# Shaping a minibinder against BluF

A proline set in a helix, with leucine, phenylalanine and isoleucine close by, marks this site on BluF, a blue light- and temperature-regulated antirepressor from Flavobacteriaceae. A 79-residue minibinder meets it with strands, loops and a helix.

The target, possibly a single domain of the protein: MLTANQKNQLMKRLYTICYVSKASVDITKDDVKEIFKITESSNNATDISGILLYSFGNFFQVLEGEKKDLVHLYEEKIKKDTRHSNIYEVFSREIESPIFSNYLTQFQTITTSIQLNEIRNYLKANRTNAMSDKLSRLLKPFMIFD

The starting binder: GRVVVGDGYDADSSISFELSLEPARSEDGRPVYDAVITFVIELNDDDSRPPLEMTFRPQLPRDLDAAEFTEHKRRIIAS

Predicted complex (target, then binder):
């Protein structure tokens, strides 16, 4: 178990990237399932926490982890993936306290309204992080479809 | 006919949406609406960035009460 000082040192090294994107018009339900499967597997193997969700042509993803790993994933894989476009970077920055790594044991793809509601409730309860507040607001459009 | 329900709903100071409904049929022939729901979200007050726009294109049931749907979803956005 980490001491308070060791946790503080880890928090200072954490990075986060959040984006919204438009899925390609040709994307199928099977394509999304495959994207979710590969994303979970790859991110968990590299200690990247966060969430990915998809709803009616829109992807929303938050990544949390070491800056080098996140920037590489974002610039070299995510931005070059032709299965989506119109990537809107919500934020890309160092963070002083975890958004997800204290809450989630691993990276999660969100496939049910129950999961989404739990994530939003968590973010609302942890508003001491300015990014958590912004993320809670951004999840609202995804919640209208149950 | 096309149904346009509520434009510019401002559920809070940073999020608005509008809904349009077009009669259609699903792949299995059921009557539906092809809906277009567009959100506009302000993210940075002090930045010259354009607001975030997201467009969702679900199929919704043809017996949908558009006003009730819009009001229910407005409350979710406002919460």
């Amino acid at each position: 178990m980490l001491t308070a000082n060791q946790k503080n040192q880890l928090m200072k090294r954490l990075y986060t990237i959040c984006y919204v994107s438009k899925a390609s018009v040709d994307i199928t339900k099977d394509d999304v399932k495959e994207i979710f499967k590969i994303t979970e597997s790859s991110n968990n193997a590299t200690d990247i926490s966060g969430i990915l969700l998809y709803s009616f042509g829109n992807f929303f993803q938050v990544l949390e982890g070491e800056k080098k790993d996140l920037v590489h994933l974002y610039e070299e894989k995510i931005k070059k993936d032709t299965r989506h476009s119109n990537i809107y970077e919500v934020f890309s920055r160092e963070i002083e306290s975890p958004i997800f790594s204290n809450y989630l044991t691993q990276f999660q793809t969100i496939t049910t309204s129950i999961q989404l509601n739990e994530i939003r409730n968590y973010l609302k309860a942890n508003r001491t992080n300015a990014m958590s507040d912004k993320l809670s607001r951004l999840l609202k459009p995804f919640m209208i479809f149950d | 006919g096309r149904v346009v329900v509520g434009d510019g709903y401002d559920a809070d100071s940073s999020i608005s949406f509008e809904l349009s409904l077009e009669p259609a049929r699903s792949e299995d022939g059921r009557p539906v609406y092809d809906a277009v729901i567009t959100f506009v979200i302000e993210l940075n007050d002090d930045d010259s960035r354009p607001p975030l726009e997201m467009t969702f294109r679900p199929q919704l049931p043809r017996d949908l009460d558009a006003a009730e749907f819009t009001e229910h979803k407005r409350r979710i956005i406002a919460s």

Every verdict on binding comes from a prediction of interface quality, and the structures too are computed rather than measured. Each design makes its changes to the best design so far and is compared with it. Changes always refer to the binder, and both chains have a Phe56.

## 1. What do F56S and P58S do?

The binder's Phe56, on strand 4, nestles among target Ser55, Phe56, Asn58, Pro141, Phe142 and Phe145. Pro58, in the following loop, touches target Phe56 and Phe145.

The prediction is about level, so the starting design stays. Ser56 reaches only target Phe56 and Phe145, and Ser58 has no lasting contact. New contacts from binder Ser13 and Phe39 may offset the loss.

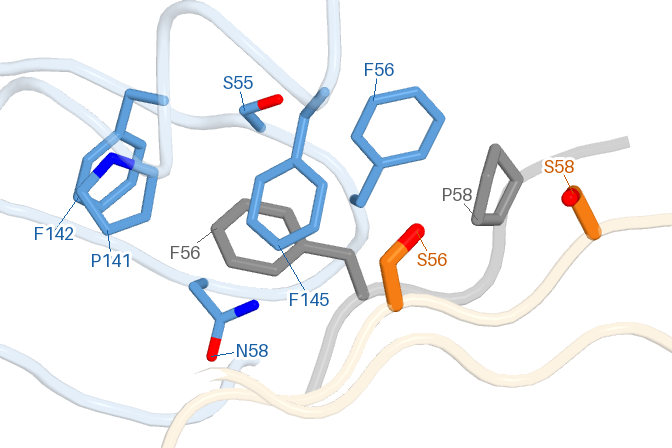
F56S and P58S near target Phe56, Pro141 and Phe145, with old side chains gray, new ones orange and target residues blue. Throughout, dashed lines are the polar contacts of just the one model drawn; the discussion ignores those that don't recur across predictions.

## 2. How do F39Q and F56Y fare?

Binder Phe39, on strand 3, covers target Pro141 and Ile144, while binder Phe56 meets that proline from the next strand.

The calculation strongly disfavors the pair and yields no reliable binding arrangement, so new contacts cannot be read. Both changes bring polar groups to a largely nonpolar surface, which may be costly, but their effects cannot be separated.

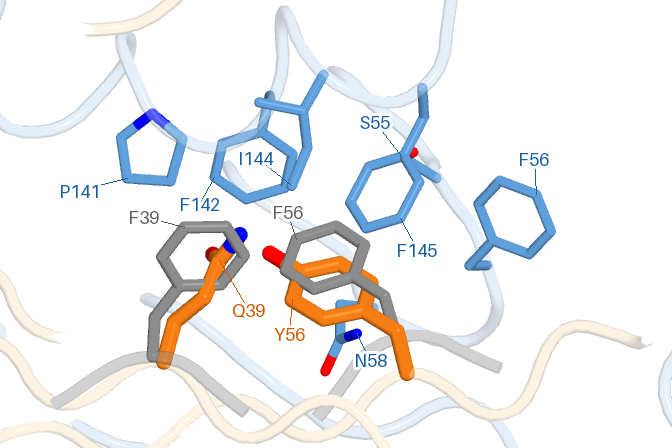
F56Y and F39Q with target Phe56, Pro141, Ile144 and Phe145.

## 3. What follows from F56K and P58F?

Binder Phe56 and Pro58 both lie against target Phe56 and Phe145.

This design comes out far behind in the prediction. Lys56 keeps those partners and hydrogen bonds to the target's Pro141 backbone, but leaves Phe142. Phe58 finds no steady partner, and binder Ile37 loses target Phe145. A charge among aromatic rings, or a bulkier, less constrained loop, could be responsible.

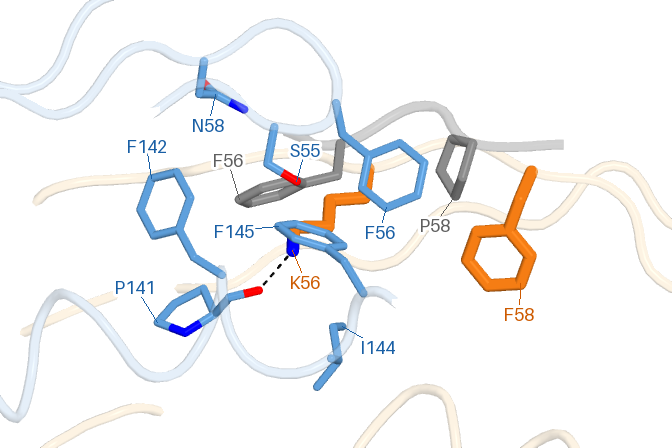
F56K and P58F beside target Phe56, Pro141, Phe142 and Phe145.

## 4. What happens with I37K and F56E?

Binder Ile37, on strand 3, rests on target Phe145, a ring that binder Phe56 also touches.

The changes are predicted to weaken binding greatly, and the binder sits differently. Lys37 now meets target Phe56, and Glu56 forms a salt bridge with target Lys22. The charged side chains probably suit the original nonpolar patch poorly.

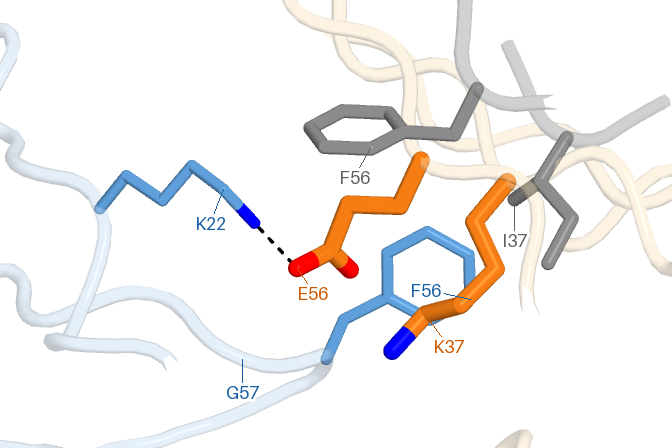
F56E and I37K near target Lys22, Phe56 and Gly57, with the old binder laid onto the new pose.

## 5. Where do F39L and L43F lead?

Binder Phe39 lies over target Pro141 and Ile144. Leu43, in a loop, fits among target Tyr88, Lys134 and Leu138.

The result is heavily disfavored by the calculation. Leu39 retains only Pro141, Phe43 retains only Tyr88, and binder Ile41 slips off Pro141. Both replacements are hydrophobic, which suggests that shape matters as well as oiliness.

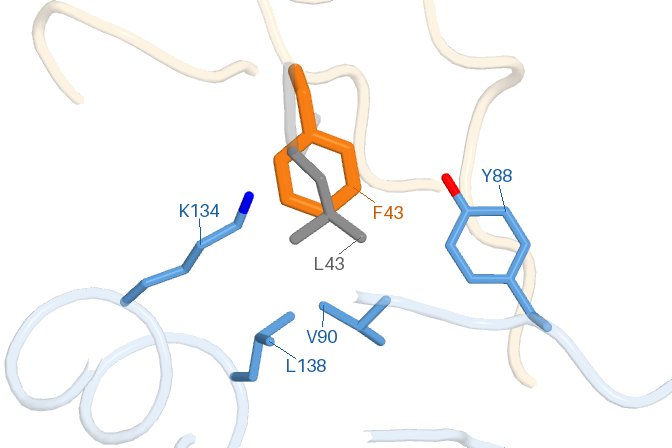
L43F with target Tyr88, Val90, Lys134 and Leu138.

## 6. What about L43V and L52W?

Binder Leu43 spans target Tyr88, Lys134 and Leu138, and Leu52, on strand 4, touches target Val20 and Tyr88.

In the prediction, this pair falls far behind. Val43 reaches only Lys134. Trp52 keeps the old partners and adds Leu138, but binder Ile41 loses Leu138 and Arg49 comes off the Tyr88 side chain. Valine may be too short, and tryptophan may crowd its neighbors.

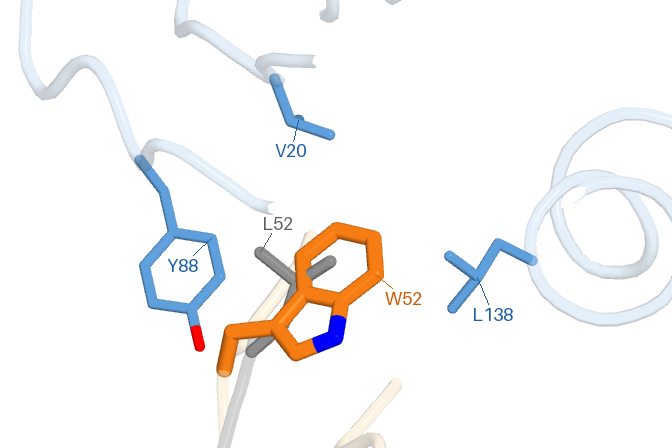
L52W beside target Val20, Tyr88 and Leu138.

## 7. How does the calculation treat E42Q and T55V?

Binder Glu42, in a loop, only grazes target Arg137. Thr55, on strand 4, hydrogen bonds to target Asn58 through its own backbone.

Predicted binding is essentially unchanged, and neither change is kept. Gln42 remains marginal and Val55 preserves the bond, as expected when an interaction uses the main chain.

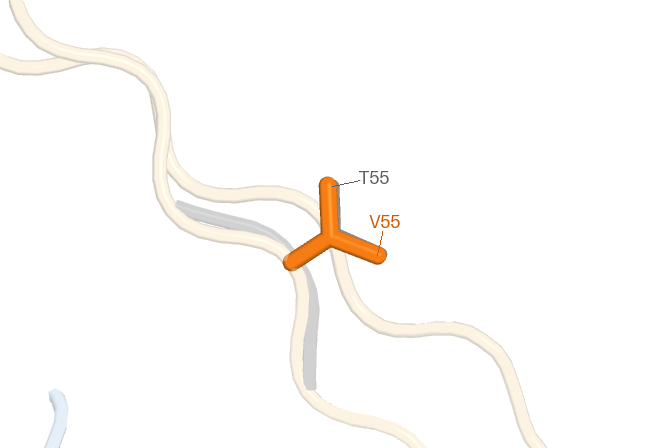
T55V, with no target residue close enough to be drawn.

## 8. What comes of R49Y and F56M?

Binder Arg49, in a loop, leans on target Tyr88 and hydrogen bonds to the backbone of Glu89 and Val90. Binder Phe56 occupies the patch around target Pro141.

The design roughly ties in the prediction and is set aside. Tyr49 merely brushes Tyr88 and Val90, while Met56 holds target Phe56, Pro141, Phe142 and Phe145. Flexible, nonpolar methionine plausibly stands in for the ring, and a new salt bridge from binder Asp10 to target Lys140 may help.

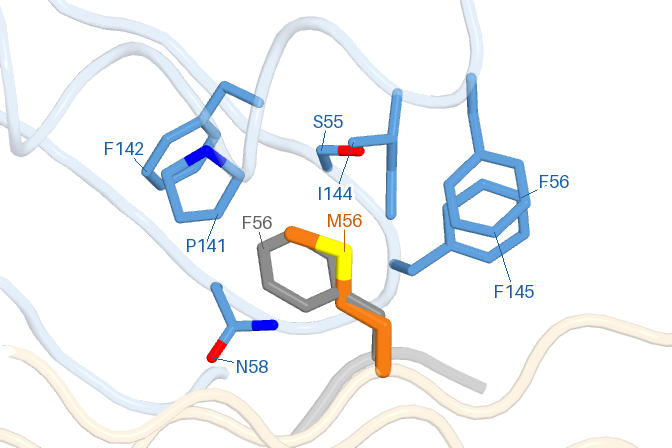
F56M among target Phe56, Pro141, Phe142 and Phe145.

## 9. What is the effect of F39P and S79D?

Binder Phe39 covers target Pro141 and Ile144. The terminal Ser79 makes only glancing contact with target Arg120, Lys124 and Lys140.

Together they are predicted to weaken binding. Asp79 forms salt bridges with Arg120 and Lys124, but Pro39 loses Ile144, as does binder Lys73. Exposed salt bridges may not repay the lost ring, and proline can also disturb a strand.

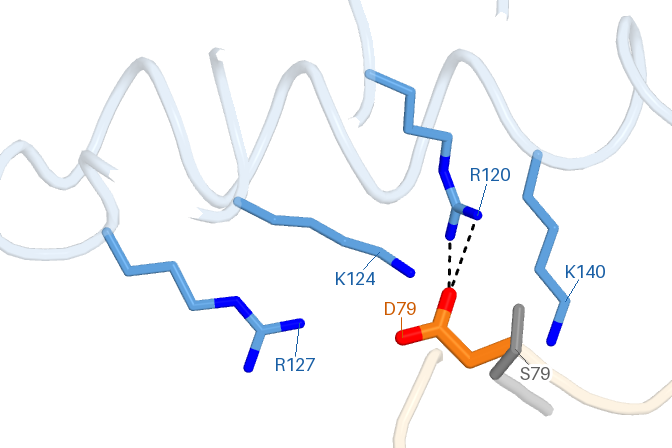
S79D near target Arg120, Lys124, Arg127 and Lys140.

## 10. How do T55H and F56E turn out?

Binder Thr55 makes its backbone bond to target Asn58, and binder Phe56 sits against Pro141 and the surrounding target phenylalanines.

The calculation disfavors this design. His55 loses the bond and just skims target Lys22, while Glu56 touches only target Phe56. A carboxylate probably gains little from this nonpolar patch, though the histidine may share the cost.

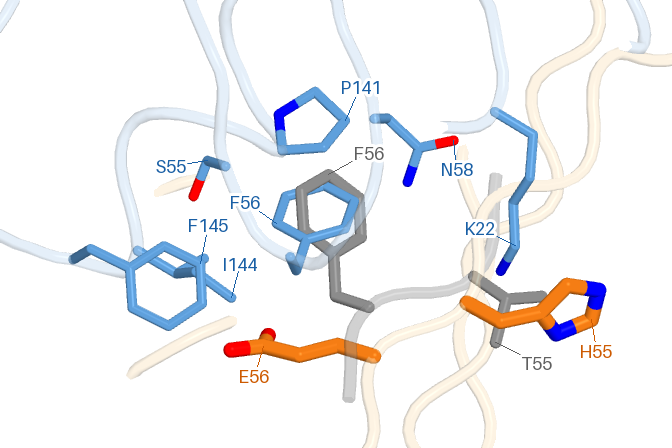
F56E and T55H with target Lys22, Phe56, Asn58 and Pro141.

## 11. What results from N44Q and F56V?

Binder Asn44, in a loop, has no lasting target contact, whereas binder Phe56 reaches from target Ser55 across to Phe145.

This design comes out behind in the prediction. Gln44 hardly meets target Arg137, Val56 keeps only target Phe56, and binder Met54 loses target Val20. Size alone is an unlikely explanation, since the design with serine at 56 holds level; valine's branching may fit poorly.

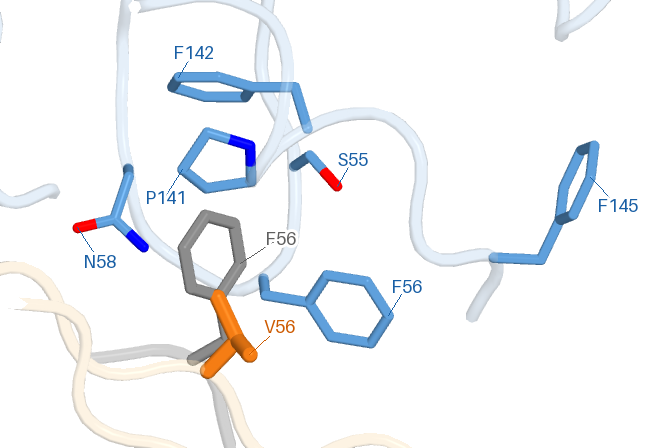
F56V near target Phe56, Pro141, Phe142 and Phe145.

## 12. What do E42Y and I76L bring?

Binder Glu42 lies at the fringe of target Arg137, and Ile76, on the binder's helix, touches target Ile144.

The calculation shows no clear preference, so the starting design remains. Tyr42 stays peripheral, and Leu76 keeps Ile144 while adding Met143. This edge seems to accept either aliphatic shape.

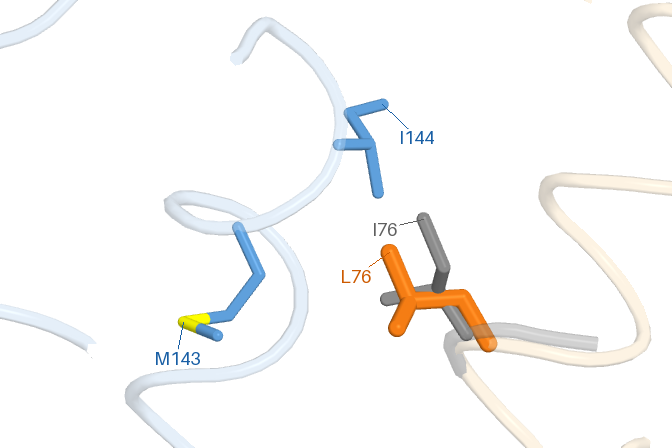
I76L beside target Met143 and Ile144.

## 13. How does the design with E27D and R57K compare?

Both positions are in binder loops. Glu27 has no steady target partner, and Arg57 only brushes target Phe56.

The pair is favored by the calculation and becomes the best design so far. Asp27 and Lys57 keep the old charges and are just as peripheral. Elsewhere, binder Ser13 gains a backbone hydrogen bond with target Arg137, and Ile77 loses its side-on contact with Lys140. The contacts do not clearly explain the gain.

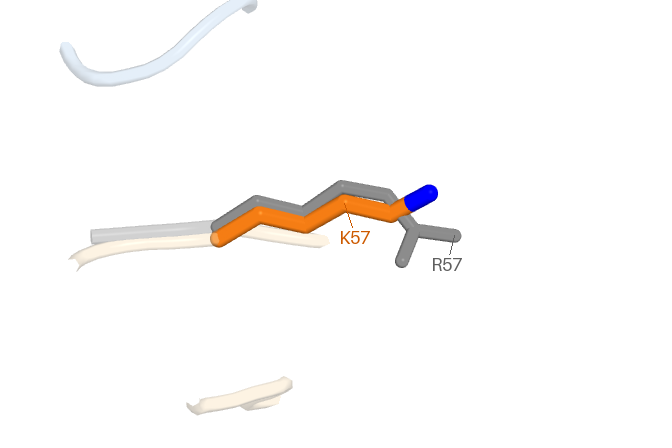
R57K, with no target residue near enough to be drawn.

## 14. What happens with M54I and F56Q?

Binder Met54, on strand 4, touches target Val20, Pro141 and Phe142, sharing the last two with binder Phe56.

Binding is predicted to weaken sharply. Ile54 keeps its partners and adds Asn58. Gln56 hydrogen bonds to target Ser55 and the Pro141 backbone but leaves Phe142, and binder Ser13 and Glu42 lose their backbone bonds to Arg137. The new polar bonds may be a poor trade for aromatic packing.

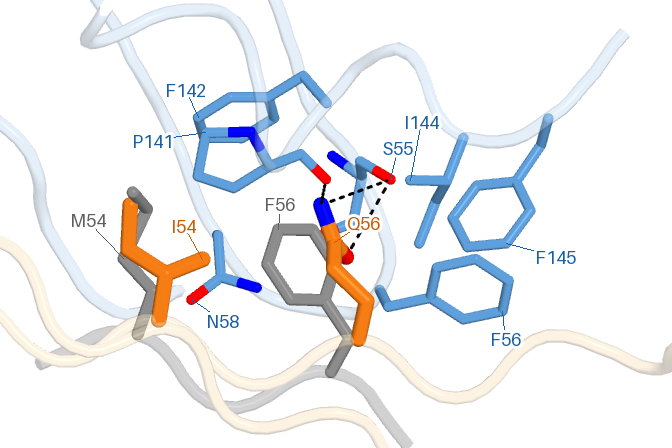
F56Q and M54I with target Ser55, Asn58, Pro141 and Phe142.

## 15. Where do L52Q and P58L leave the design?

Binder Leu52 rests against target Val20 and Tyr88, and Pro58 against target Phe56 and Phe145.

The prediction puts it far behind. Both new residues keep those partners and Gln52 adds Leu138, though binder Leu43 loses Tyr88. Burying an amide among nonpolar groups probably carries a cost, and the loop may miss proline's rigidity.

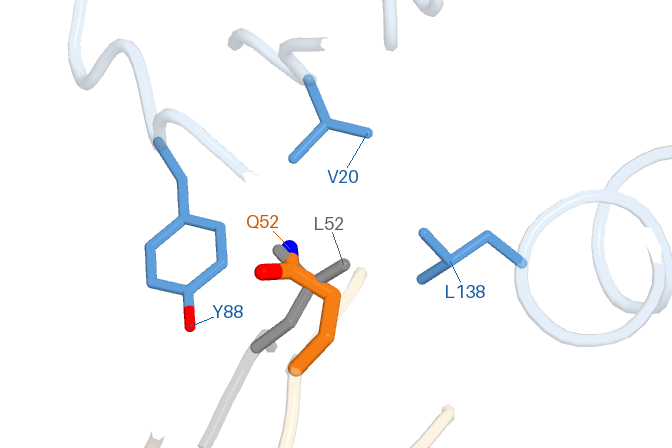
L52Q among target Val20, Tyr88 and Leu138.

## 16. What follows from M54L and K73I?

Binder Met54 contacts target Val20, Pro141 and Phe142. Lys73, on the binder's helix, lies against target Ile144 and hydrogen bonds to its backbone.

This pair comes out ahead in the prediction and joins E27D and R57K in the best design so far. Leu54 keeps the same partners. Ile73 stays on Ile144, binder His72 takes over the backbone bond, and Ile76 gains target Lys140. Less flexible, nonpolar side chains may suit these surfaces, though neither change can be credited alone.

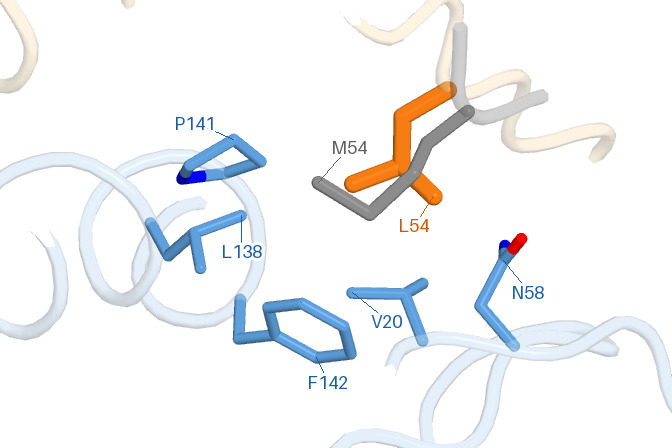
M54L with target Val20, Leu138, Pro141 and Phe142.

## 17. How do I77V and S79P fare?

The backbone of binder Ile77, on the helix, hydrogen bonds to target Lys140, and Ser79 now bonds to target Arg120.

The changes are disfavored by the calculation and dropped. Val77 and Pro79 lose those bonds and only graze Lys140, although the backbone of binder Ala78 picks up that lysine. The helix end may be reshaped, and proline lacks serine's hydroxyl.

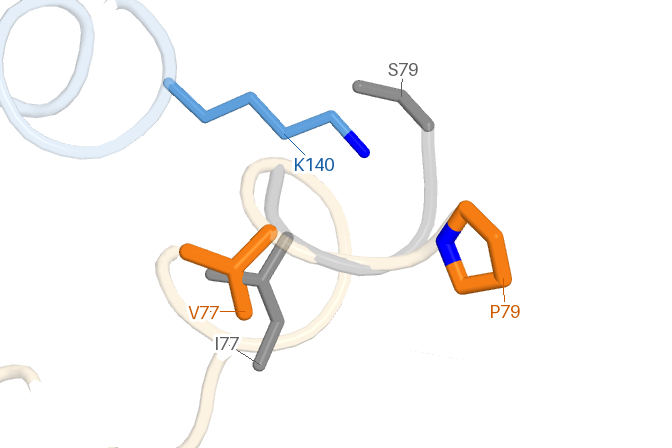
S79P and I77V near target Lys140, with the old binder laid onto the new pose.

## 18. What do N44H and R49V do?

Binder Asn44 has no steady partner, while Arg49 touches target Tyr88 and bonds to the backbone of Glu89 and Val90.

Predicted binding stays about the same, and the changes are not carried forward. His44 remains free, Val49 meets target Phe91, and binder Pro50 loses its backbone bond to Tyr88. As in design 8, the arginine appears replaceable.

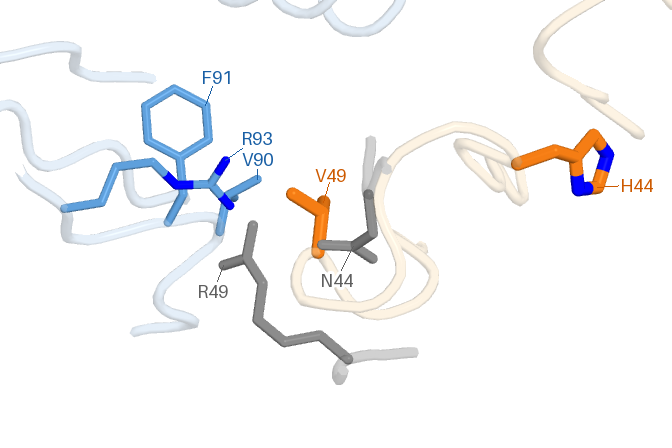
R49V and N44H near target Val90, Phe91 and Arg93, with the old binder laid onto the new pose.

## What does this target want from a binder?

The overall best is design 16, which carries E27D, R57K, M54L and K73I and comes out far ahead of the start in the prediction.

Its sequence: GRVVVGDGYDADSSISFELSLEPARSDDGRPVYDAVITFVIELNDDDSRPPLELTFKPQLPRDLDAAEFTEHIRRIIAS

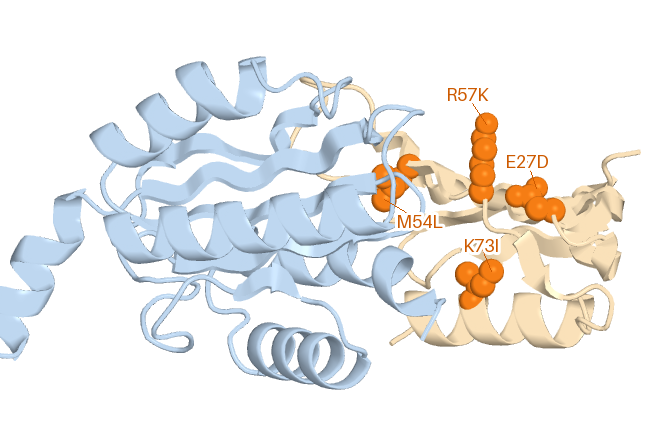
The final complex, target pale blue and binder pale orange, with side chains that differ from the start as orange spheres.

The predictions favor a continuous nonpolar face, though paired changes make single-position lessons tentative. Binder Phe39, Leu54 and Phe56 surround target Pro141, while Ile37 and Pro58 meet Phe145. Leu43 and Leu52 flank target Tyr88, Ile41 covers Leu138, and Ile73 and Ile76 lie against Ile144. Around the rim, binder positions 42, 50, 55 and 77 make backbone hydrogen bonds, and Ser79 bonds to target Arg120.

The calculation favors keeping phenylalanine at binder position 39 and leucine at 43 and 52, since every design replacing them falls behind. At 56 it favors keeping phenylalanine, although designs with methionine or serine hold level. Side chains at 42, 44 and 49 appear more forgiving.

The predictions argue against charges or amides in the nonpolar center, bulky replacements at 43, 52 or 58, and proline at 39 or 79. Nor do they reward designs that gain salt bridges or hydrogen bonds while giving up close nonpolar packing.